Q: The target is endolysin, or possibly one domain of it: MGNRAKLSAAMLALMAAGASAPTLMDQFLDEKEGNSLTAYRDGSQGIWTICRGATRIDGKPVTQGMKLTKAKCDQVNAIERDKALAWVDRNIHVPLTPPQKVGIASFCPYNIGPGKCFPSTFYQRINAGDRKGACEAIRWWIKDGGKDCRVRSNNCYGQVTRRDQESALTCWGIDQ

The starting nanobody, numbered sequentially, is: EVQLVESGGGLVQAGGSLRLSCVASGITISENIMAWYRQPPGNERDWVATIYEDVTVYADSVKGRFTVSRDNAKNTLYLQMNSLEPEDTATYYCWDFDNDIWGQGTLVTVSS

This is the structural model for those sequences.
């Protein structure tokens, strides 16, 4: 029923603990993107990928058989995490708590990208102070190649789930 | 009415152990996000540990030394504190995140 039911026990425990935005972002992105210390192919003809979806390490392409330490993947993942959080700090002009910052950072700069975010109804609403309307607008982003992800046979329902979770984070602690 | 009552505090020498208890009424502990906080003398409350379902998380300062657990039949939250140090001296509080209710606290003093 409530926003609580949409988030994992791990996210909720960290949020109750007052965890920082970077800590919450790492937990959430690991849940949505995965995090592998060994290179894998993303799809049958995909590029070699490692950590939280990196295709280049220290300027060089990821190759078959590459393995990294947890510490190295944490460093690589932190760069992209911090870019997304910094985008939110620069572009969202209303006060945000750590959960709210993570919901926006995951949705806008990290997932749909700045180019789609800037002209969106979400962006207009959040910066106008319409927090409830902004959170609802996040949930509209449920299409993949023109297909409605709410239709199970379209094989992309995970996008509906992700938008619900990002919406719940973005409005966390706001009266319904 | 929701109430949380902590107990088990006392004086202990450095290197020692204590187990704190938090008995709850008016809620079912297993359904809520529950936490331990501590307030060192003259300082603000610091987060110690949180438990929800089968997930536990700890502050870096207590990892490996403290363990949070619960006994659902007794509706009781525990904090097992091992390898205590003088900086662990504080009043320890149980907190119900869902209801925003605190217990009265139990004092732990660690002597060197």
């Amino acid at each position: 029923m409530g926003n609580r039911a949409k988030l994992s026990a791990a996210m909720l425990a960290l949020m109750a603990a007052g965890a920082s935005a970077p800590t919450l972002m790492d937990q959430f992105l690991d849940e949505k993107e995965g995090n592998s210390l060994t290179a894998y192919r993303d799809g049958s003809q995909g590029i070699w990928t490692i950590c939280r979806g990196a295709t280049r390490i220290d300027g060089k392409p990821v190759t078959q058989g590459m393995k990294l330490t947890k510490a190295k993947c944490d460093q690589v993942n932190a760069i992209e995490r911090d870019k997304a959080l910094a985008w939110v700090d620069r572009n969202i002009h209303v006060p945000l708590t750590p959960p709210q910052k993570v919901g926006i950072a995951s949705f806008c700069p990290y997932n749909i990208g700045p180019g789609k975010c800037f002209p969106s109804t979400f962006y207009q609403r959040i910066n106008a102070g319409d927090r409830k309307g902004a959170c609802e607008a996040i949930r509209w982003w449920i299409k993949d190649g023109g297909k409605d992800c709410r239709v199970r046979s379209n094989n992309c329902y995970g996008q509906v789930t992700r938008r619900d979770q990002e919406s719940a984070l973005t409005c966390w602690g706001i009266d319904q | 009415e929701v109430q949380l009552v902590e107990s088990g505090g006392g004086l202990v020498q450095a290197g020692g152990s204590l187990r704190l208890s938090c008995v709850a009424s008016g809620i079912t502990i297993s359904e809520n996000i529950m936490a331990w906080y501590r307030q060192p003398p003259g300082n603000e409350r610091d987060w110690v540990a949180t438990i929800y379902e089968d997930v536990t998380v700890y502050a870096d300062s207590v990892k490996g030394r403290f363990t949070v657990s619960r006994d659902n039949a007794k509706n009781t939250l525990y904090l097992q504190m091992n390898s205590l140090e003088p900086e662990d001296t504080a009043t320890y509080y149980c907190w119900d995140f869902d209801n925003d209710i605190w217990g009265q606290g139990t004092l732990v003093t660690v002597s060197s």

A: All structures and binding outcomes here are computed predictions, not measurements.

Q: How does the starting design fare with Y52S in CDR2 and F97A in CDR3?

A: It underperforms in silico. Both mutations replace aromatic rings with small side chains. Neither the start nor this variant has a reliable modelled placement on the target, so contacts cannot explain the difference.

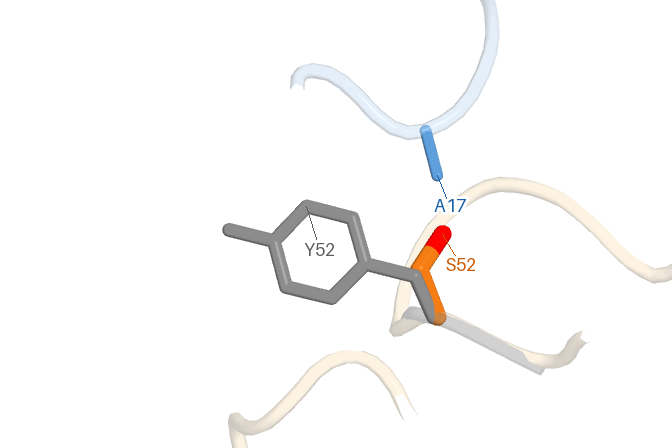
Y52S near target Ala17, with the old binder overlaid on the new pose; close-ups show old side chains in gray, new ones in orange and target residues in blue. Each close-up shows one of several predicted models, with close polar atoms joined by dashes; a bond that most other predictions lack is treated as absent in the text.

Q: What about W95H and D98P, both in CDR3?

A: This pair underperforms the start in silico. Histidine offers less surface than tryptophan, and proline removes a charge while constraining the backbone. The binding position remains uncertain.

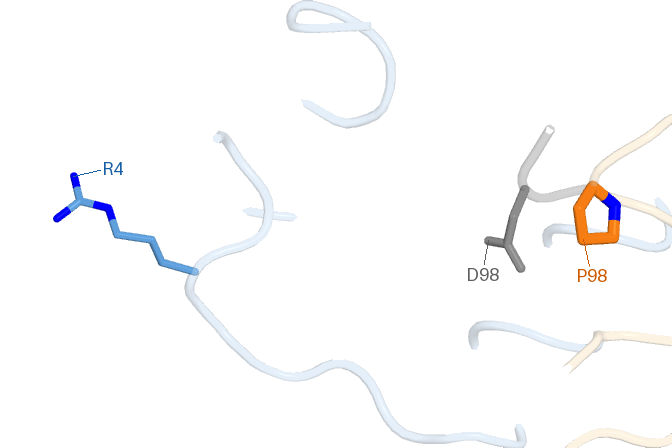
D98P with target Arg4.

Q: And leucines in that loop, F97L and D98L?

A: In silico, the variant underperforms. Flexible hydrocarbon replaces a ring and an acid, without producing a dependable interface.

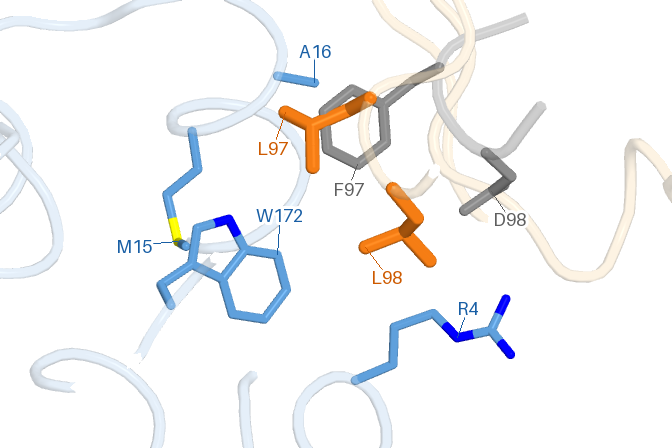
F97L and D98L with target Arg4, Met15, Ala16 and Trp172.

Q: What comes of E31D and N32Y in CDR1, together with Y52G and F97R?

A: The combination underperforms in silico. It removes rings from CDR2 and CDR3 and adds one to CDR1, but with no trustworthy pose, the cause is unclear.

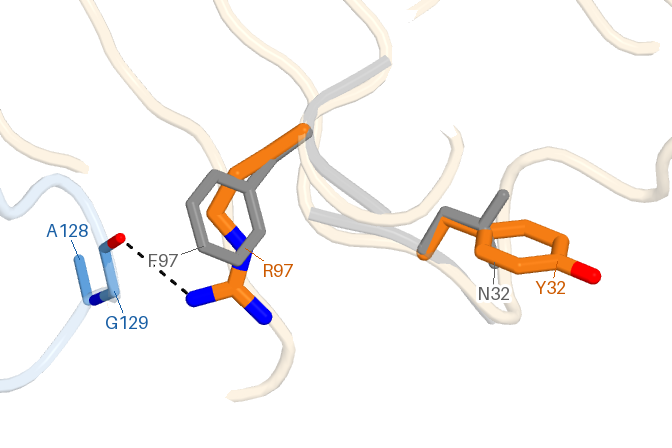
F97R and N32Y near target Ala128 and Gly129, with the old binder overlaid on the new pose.

Q: How about T50R in CDR2 with D98G?

A: These underperform the start in silico. Gaining arginine and losing aspartate makes the binder more positive, yet it finds no convincing site.

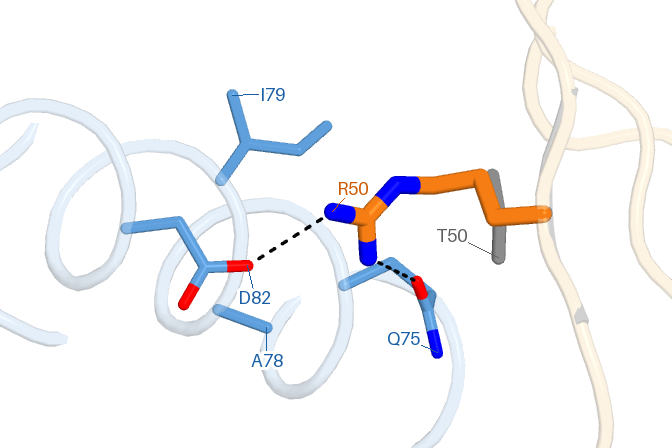
T50R near target Gln75, Ala78, Ile79 and Asp82, with the old binder overlaid on the new pose.

Q: What do I33F, Y52H, E53G and D98L do together?

A: They underperform in silico. The binder sheds two acids and gains bulk in CDR1, and its placement is still unresolved.

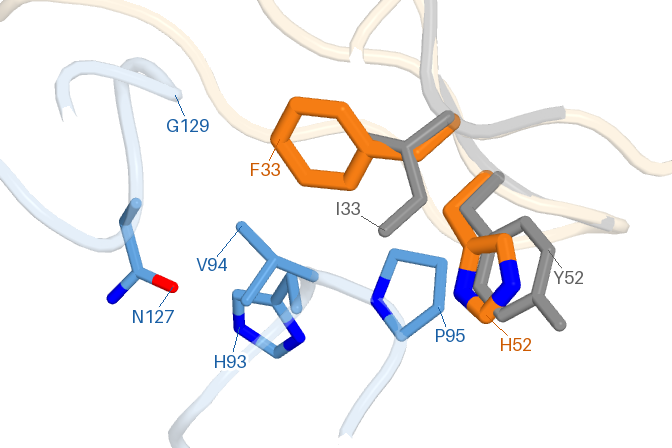
Y52H and I33F near target His93, Val94, Pro95, Asn127 and Gly129, with the old binder overlaid on the new pose.

Q: And N32Y with D100N?

A: Against the start, this variant underperforms in silico. CDR1 gains a ring and CDR3 loses a charge, with no reliable contacts to interpret.

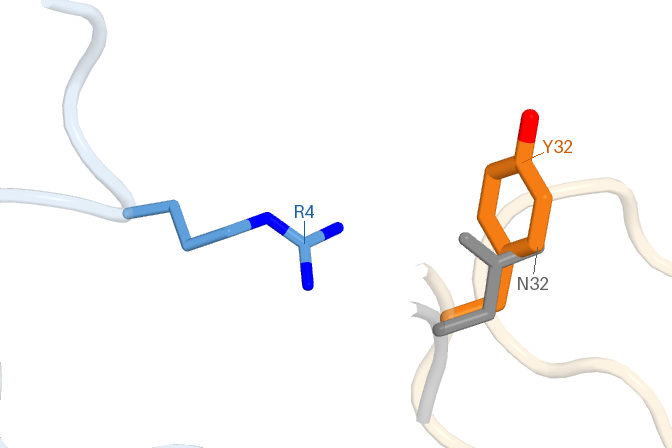
N32Y with target Arg4.

Q: What is the result of I33V and V55T?

A: It underperforms in silico, so the start remains the incumbent. These conservative mutations trim CDR1 and add a hydroxyl to CDR2, leaving the pose in doubt.

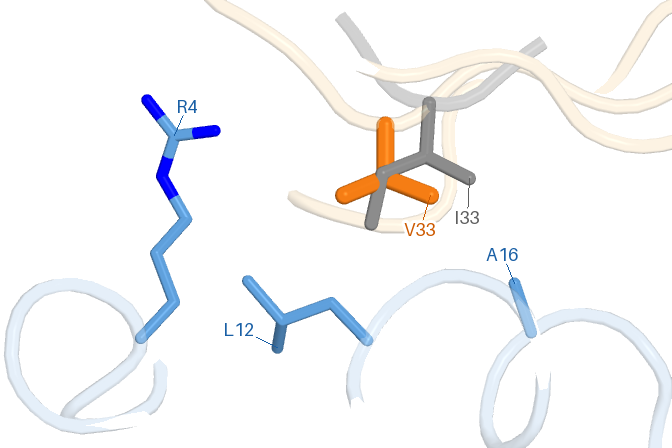
I33V with target Arg4, Leu12 and Ala16.

Q: How do V57I and F97Y fare?

A: They outperform the start in silico by a wide margin, and both carry forward. A well-defined pose appears on a helix near the target's N-terminus. Binder Ile57, in CDR2, rests against target Ala13 and Leu14, while binder Tyr97, in CDR3, meets target Ala16.

Alanines leave a helix face low and nonpolar, which may suit isoleucine's extra reach and tyrosine's flat ring. The mutations arrive together, so neither gets sole credit.

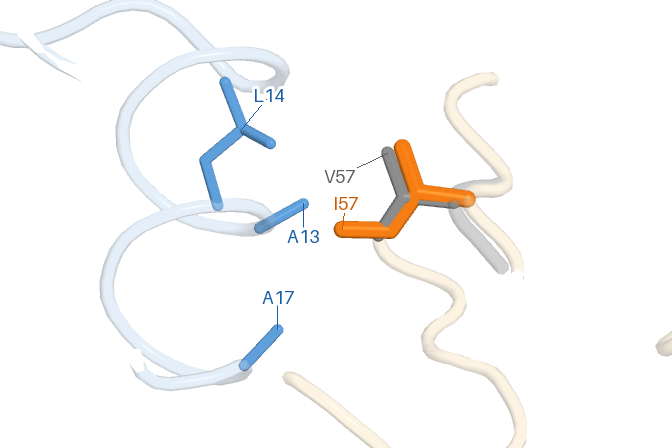
V57I with target Ala13, Leu14 and Ala17.

Q: On that incumbent, what about I33V, T50A, Y52S and T56I?

A: The set outperforms it in silico, and all four are kept. Binder Ile33 touches target Arg4, Leu12 and Ala16, whereas valine retains only Leu12. Binder Ala50 contacts target Ala13, as threonine does.

Binder Tyr52 hydrogen-bonds to target Arg4 and lies against Arg4, Ala9 and Leu12. Serine instead hydrogen-bonds to the backbone of target Ala9 and touches Ala9 and Ala13. Neither residue at binder position 56 makes lasting contact.

Elsewhere, binder framework Tyr37 gains a hydrogen bond to the target's Ala16 backbone, and binder Tyr97 now touches target Met15 and hydrogen-bonds to Trp172. Smaller side chains plausibly let the helix seat more snugly. Context probably matters too, since Y52S and I33V each appear in earlier variants that underperform.

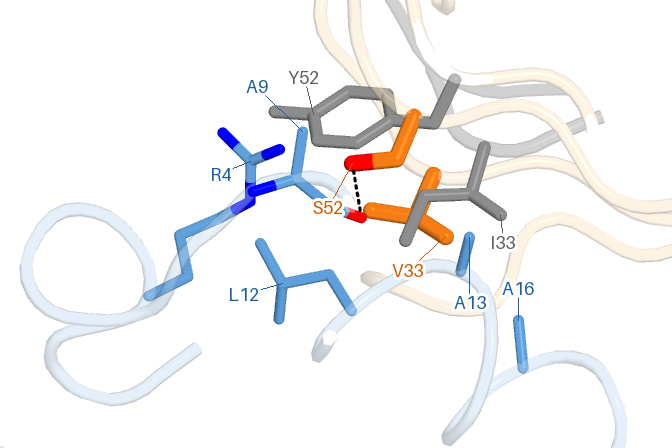
Y52S and I33V with target Arg4, Ala9, Leu12, Ala13 and Ala16.

Q: What happens with N32Q and D98W?

A: The variant roughly matches the incumbent in silico and is not adopted. Binder Asn32 only grazes target Arg4, and glutamine has no persistent partner. Binder Asp98 forms a salt bridge with that arginine, while tryptophan lies against both it and target Trp172.

Binder Trp95 also gains contact with target Ala16, but binder Glu31 loses its backbone hydrogen bond to target Arg4. Added packing may offset the lost polar interactions.

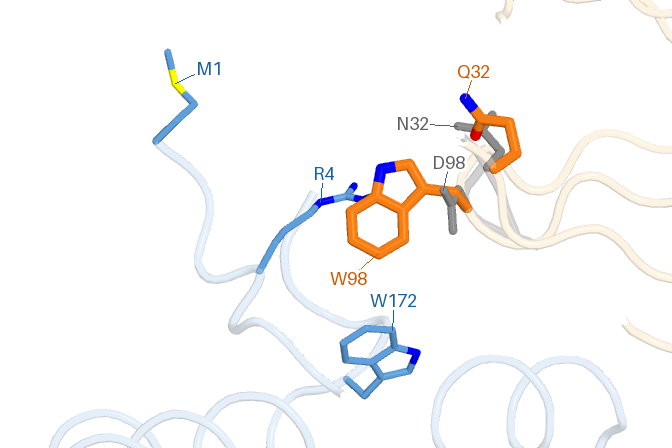
D98W and N32Q with target Met1, Arg4 and Trp172.

Q: And Y97H with D98E?

A: In silico they underperform the incumbent severely, and the pose becomes unreliable. Binder Tyr97 normally spans target Met15, Ala16 and Trp172, and the smaller, more polar histidine may be unable to reproduce that packing or the hydrogen bond to Trp172. Glutamate keeps the charge of binder Asp98 but could be too long for the same pairing with target Arg4. Either mutation might be responsible.

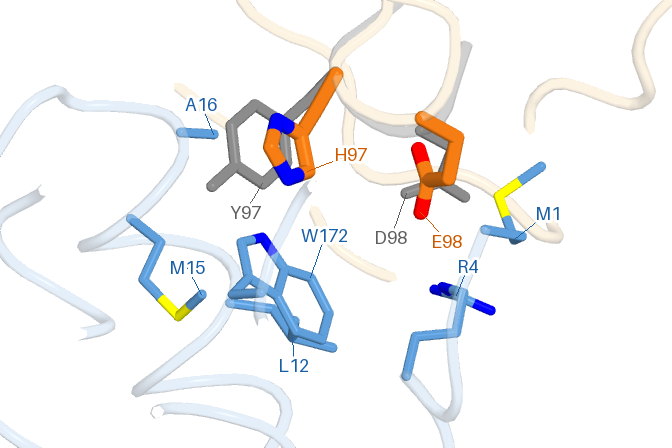
Y97H and D98E overlaid on the earlier pose, with target Met1, Arg4, Leu12, Met15, Ala16 and Trp172.

Q: What about S52Y, I56T and I57V, which restore starting residues, plus N99H?

A: This variant underperforms by a large margin in silico, with no dependable placement. It gives up binder Ser52, which bonds to the target's Ala9 backbone, and shortens binder Ile57, which covers target Ala13 and Leu14. Binder positions 56 and 99 have no stable contacts to lose.

Tyr52 is compatible with the earlier pose that includes Ile57, so its bulk alone is an unlikely explanation. Binder Tyr97 is still present and evidently cannot hold this variant in place by itself.

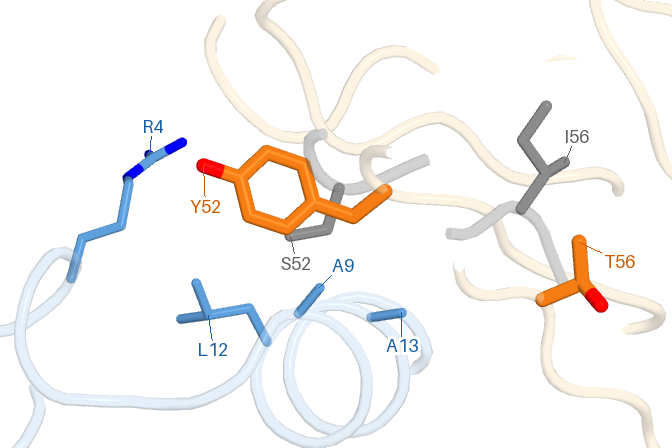
S52Y and I56T with target Arg4, Ala9, Leu12 and Ala13.

Q: How does the incumbent respond to N32H and D100N?

A: The new variant outperforms it in silico, and both mutations are retained. Binder position 32 loses its faint contact with target Arg4. At binder position 100, aspartate has no steady partner, while neutral asparagine just brushes target Gln176. Binder Trp95 gains contact with target Ala16.

These small shifts do not really explain the gain, especially as the same Trp95 contact appears with N32Q and D98W without an overall benefit.

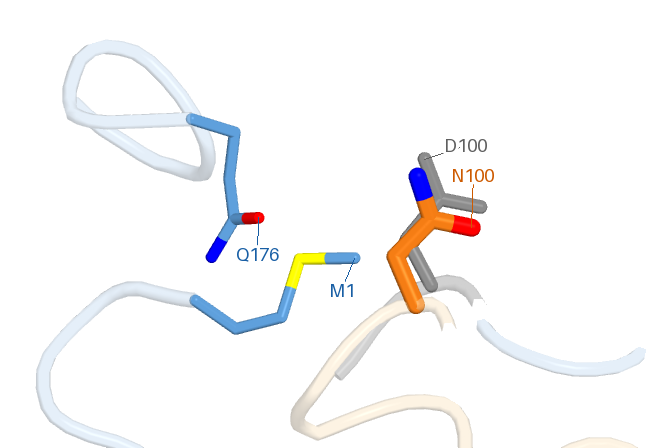
D100N with target Met1 and Gln176.

Q: What follows from V55R and Y97A?

A: They underperform heavily in silico, and the model no longer places the binder with confidence. Binder Val55 sits against target Ala9, a small nonpolar partner with nothing to offer arginine's charge. Alanine at binder position 97 lacks the ring that meets target Met15, Ala16 and Trp172, and the hydroxyl that can bond to Trp172. Both changes could contribute.

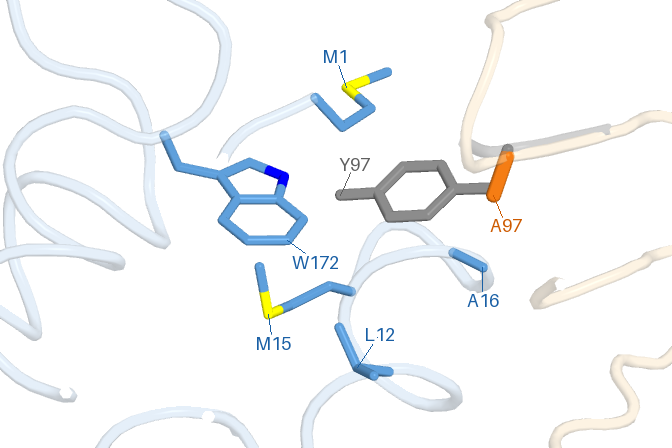
Y97A overlaid on the earlier pose, with target Met1, Leu12, Met15, Ala16 and Trp172.

Q: And E31I, S52I, V55F and Y97R?

A: Together they greatly underperform the incumbent in silico, leaving no credible pose. Binder Glu31 bonds to target Arg4 through its backbone, which isoleucine could in principle preserve. However, S52I removes a hydroxyl beside target Ala9, V55F adds bulk at the same spot, and Y97R puts a charge against the largely nonpolar patch of target Met15, Ala16 and Trp172. Their separate effects are unknown.

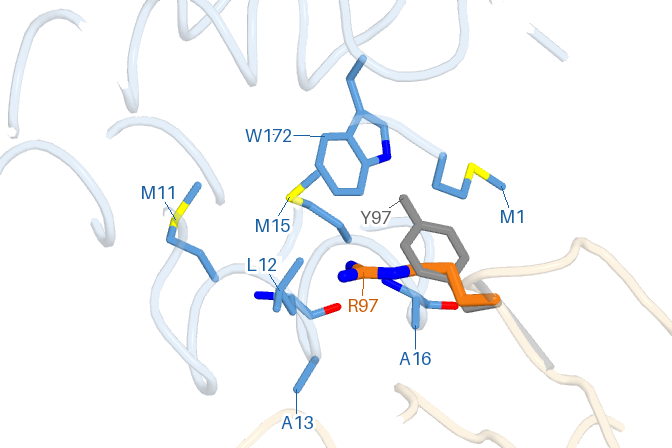
Y97R overlaid on the earlier pose, with target Met1, Met11, Leu12, Ala13, Met15, Ala16 and Trp172.

Q: Which design is best overall?

A: The one carrying N32H, I33V, T50A, Y52S, T56I, V57I, F97Y and D100N, which far outperforms the start in silico and has a confidently predicted interface: EVQLVESGGGLVQAGGSLRLSCVASGITISEHVMAWYRQPPGNERDWVAAISEDVIIYADSVKGRFTVSRDNAKNTLYLQMNSLEPEDTATYYCWDYDNNIWGQGTLVTVSS

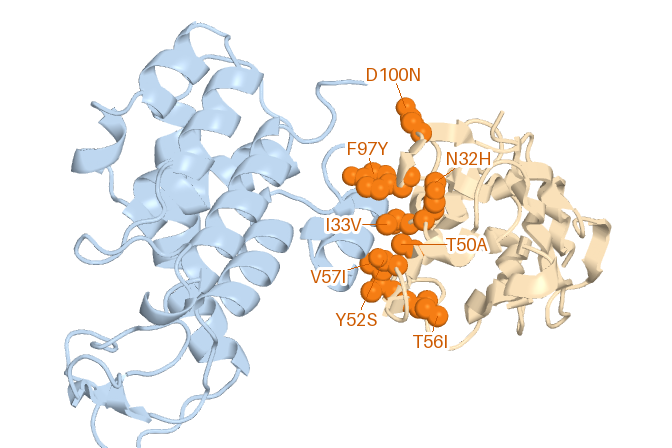
The final complex, with the target pale blue, the binder pale orange and side chains that differ from the start as orange spheres.

Q: What does this target want from a binder?

A: The predictions favor a close, mostly nonpolar fit along the target helix from Ala9 to Ala17. Compact binder residues line it: Val33 against target Leu12, Ala50 against Ala13, and Val55 against Ala9, which binder Glu53 also touches. Binder Ile57 reaches target Ala13 and Leu14, while binder Ser52 supplies a small hydrogen-bonding group for the target's Ala9 backbone.

Aromatic residues are favored farther along. Binder Tyr97 bridges target Met15, Ala16 and Trp172, binder Tyr37 and Trp95 engage target Ala16, and binder Trp47 covers target Ala17. At the edge, target Arg4 pairs with the binder's Glu31 backbone and Asp98, although a variant with Trp98 does about as well.

The predictions disfavor variants that replace binder Tyr97, put bulky or charged residues at binder position 55, or give up Ser52 and Ile57 together. Each warning rests on combined mutations, so it applies most firmly to the combinations tested.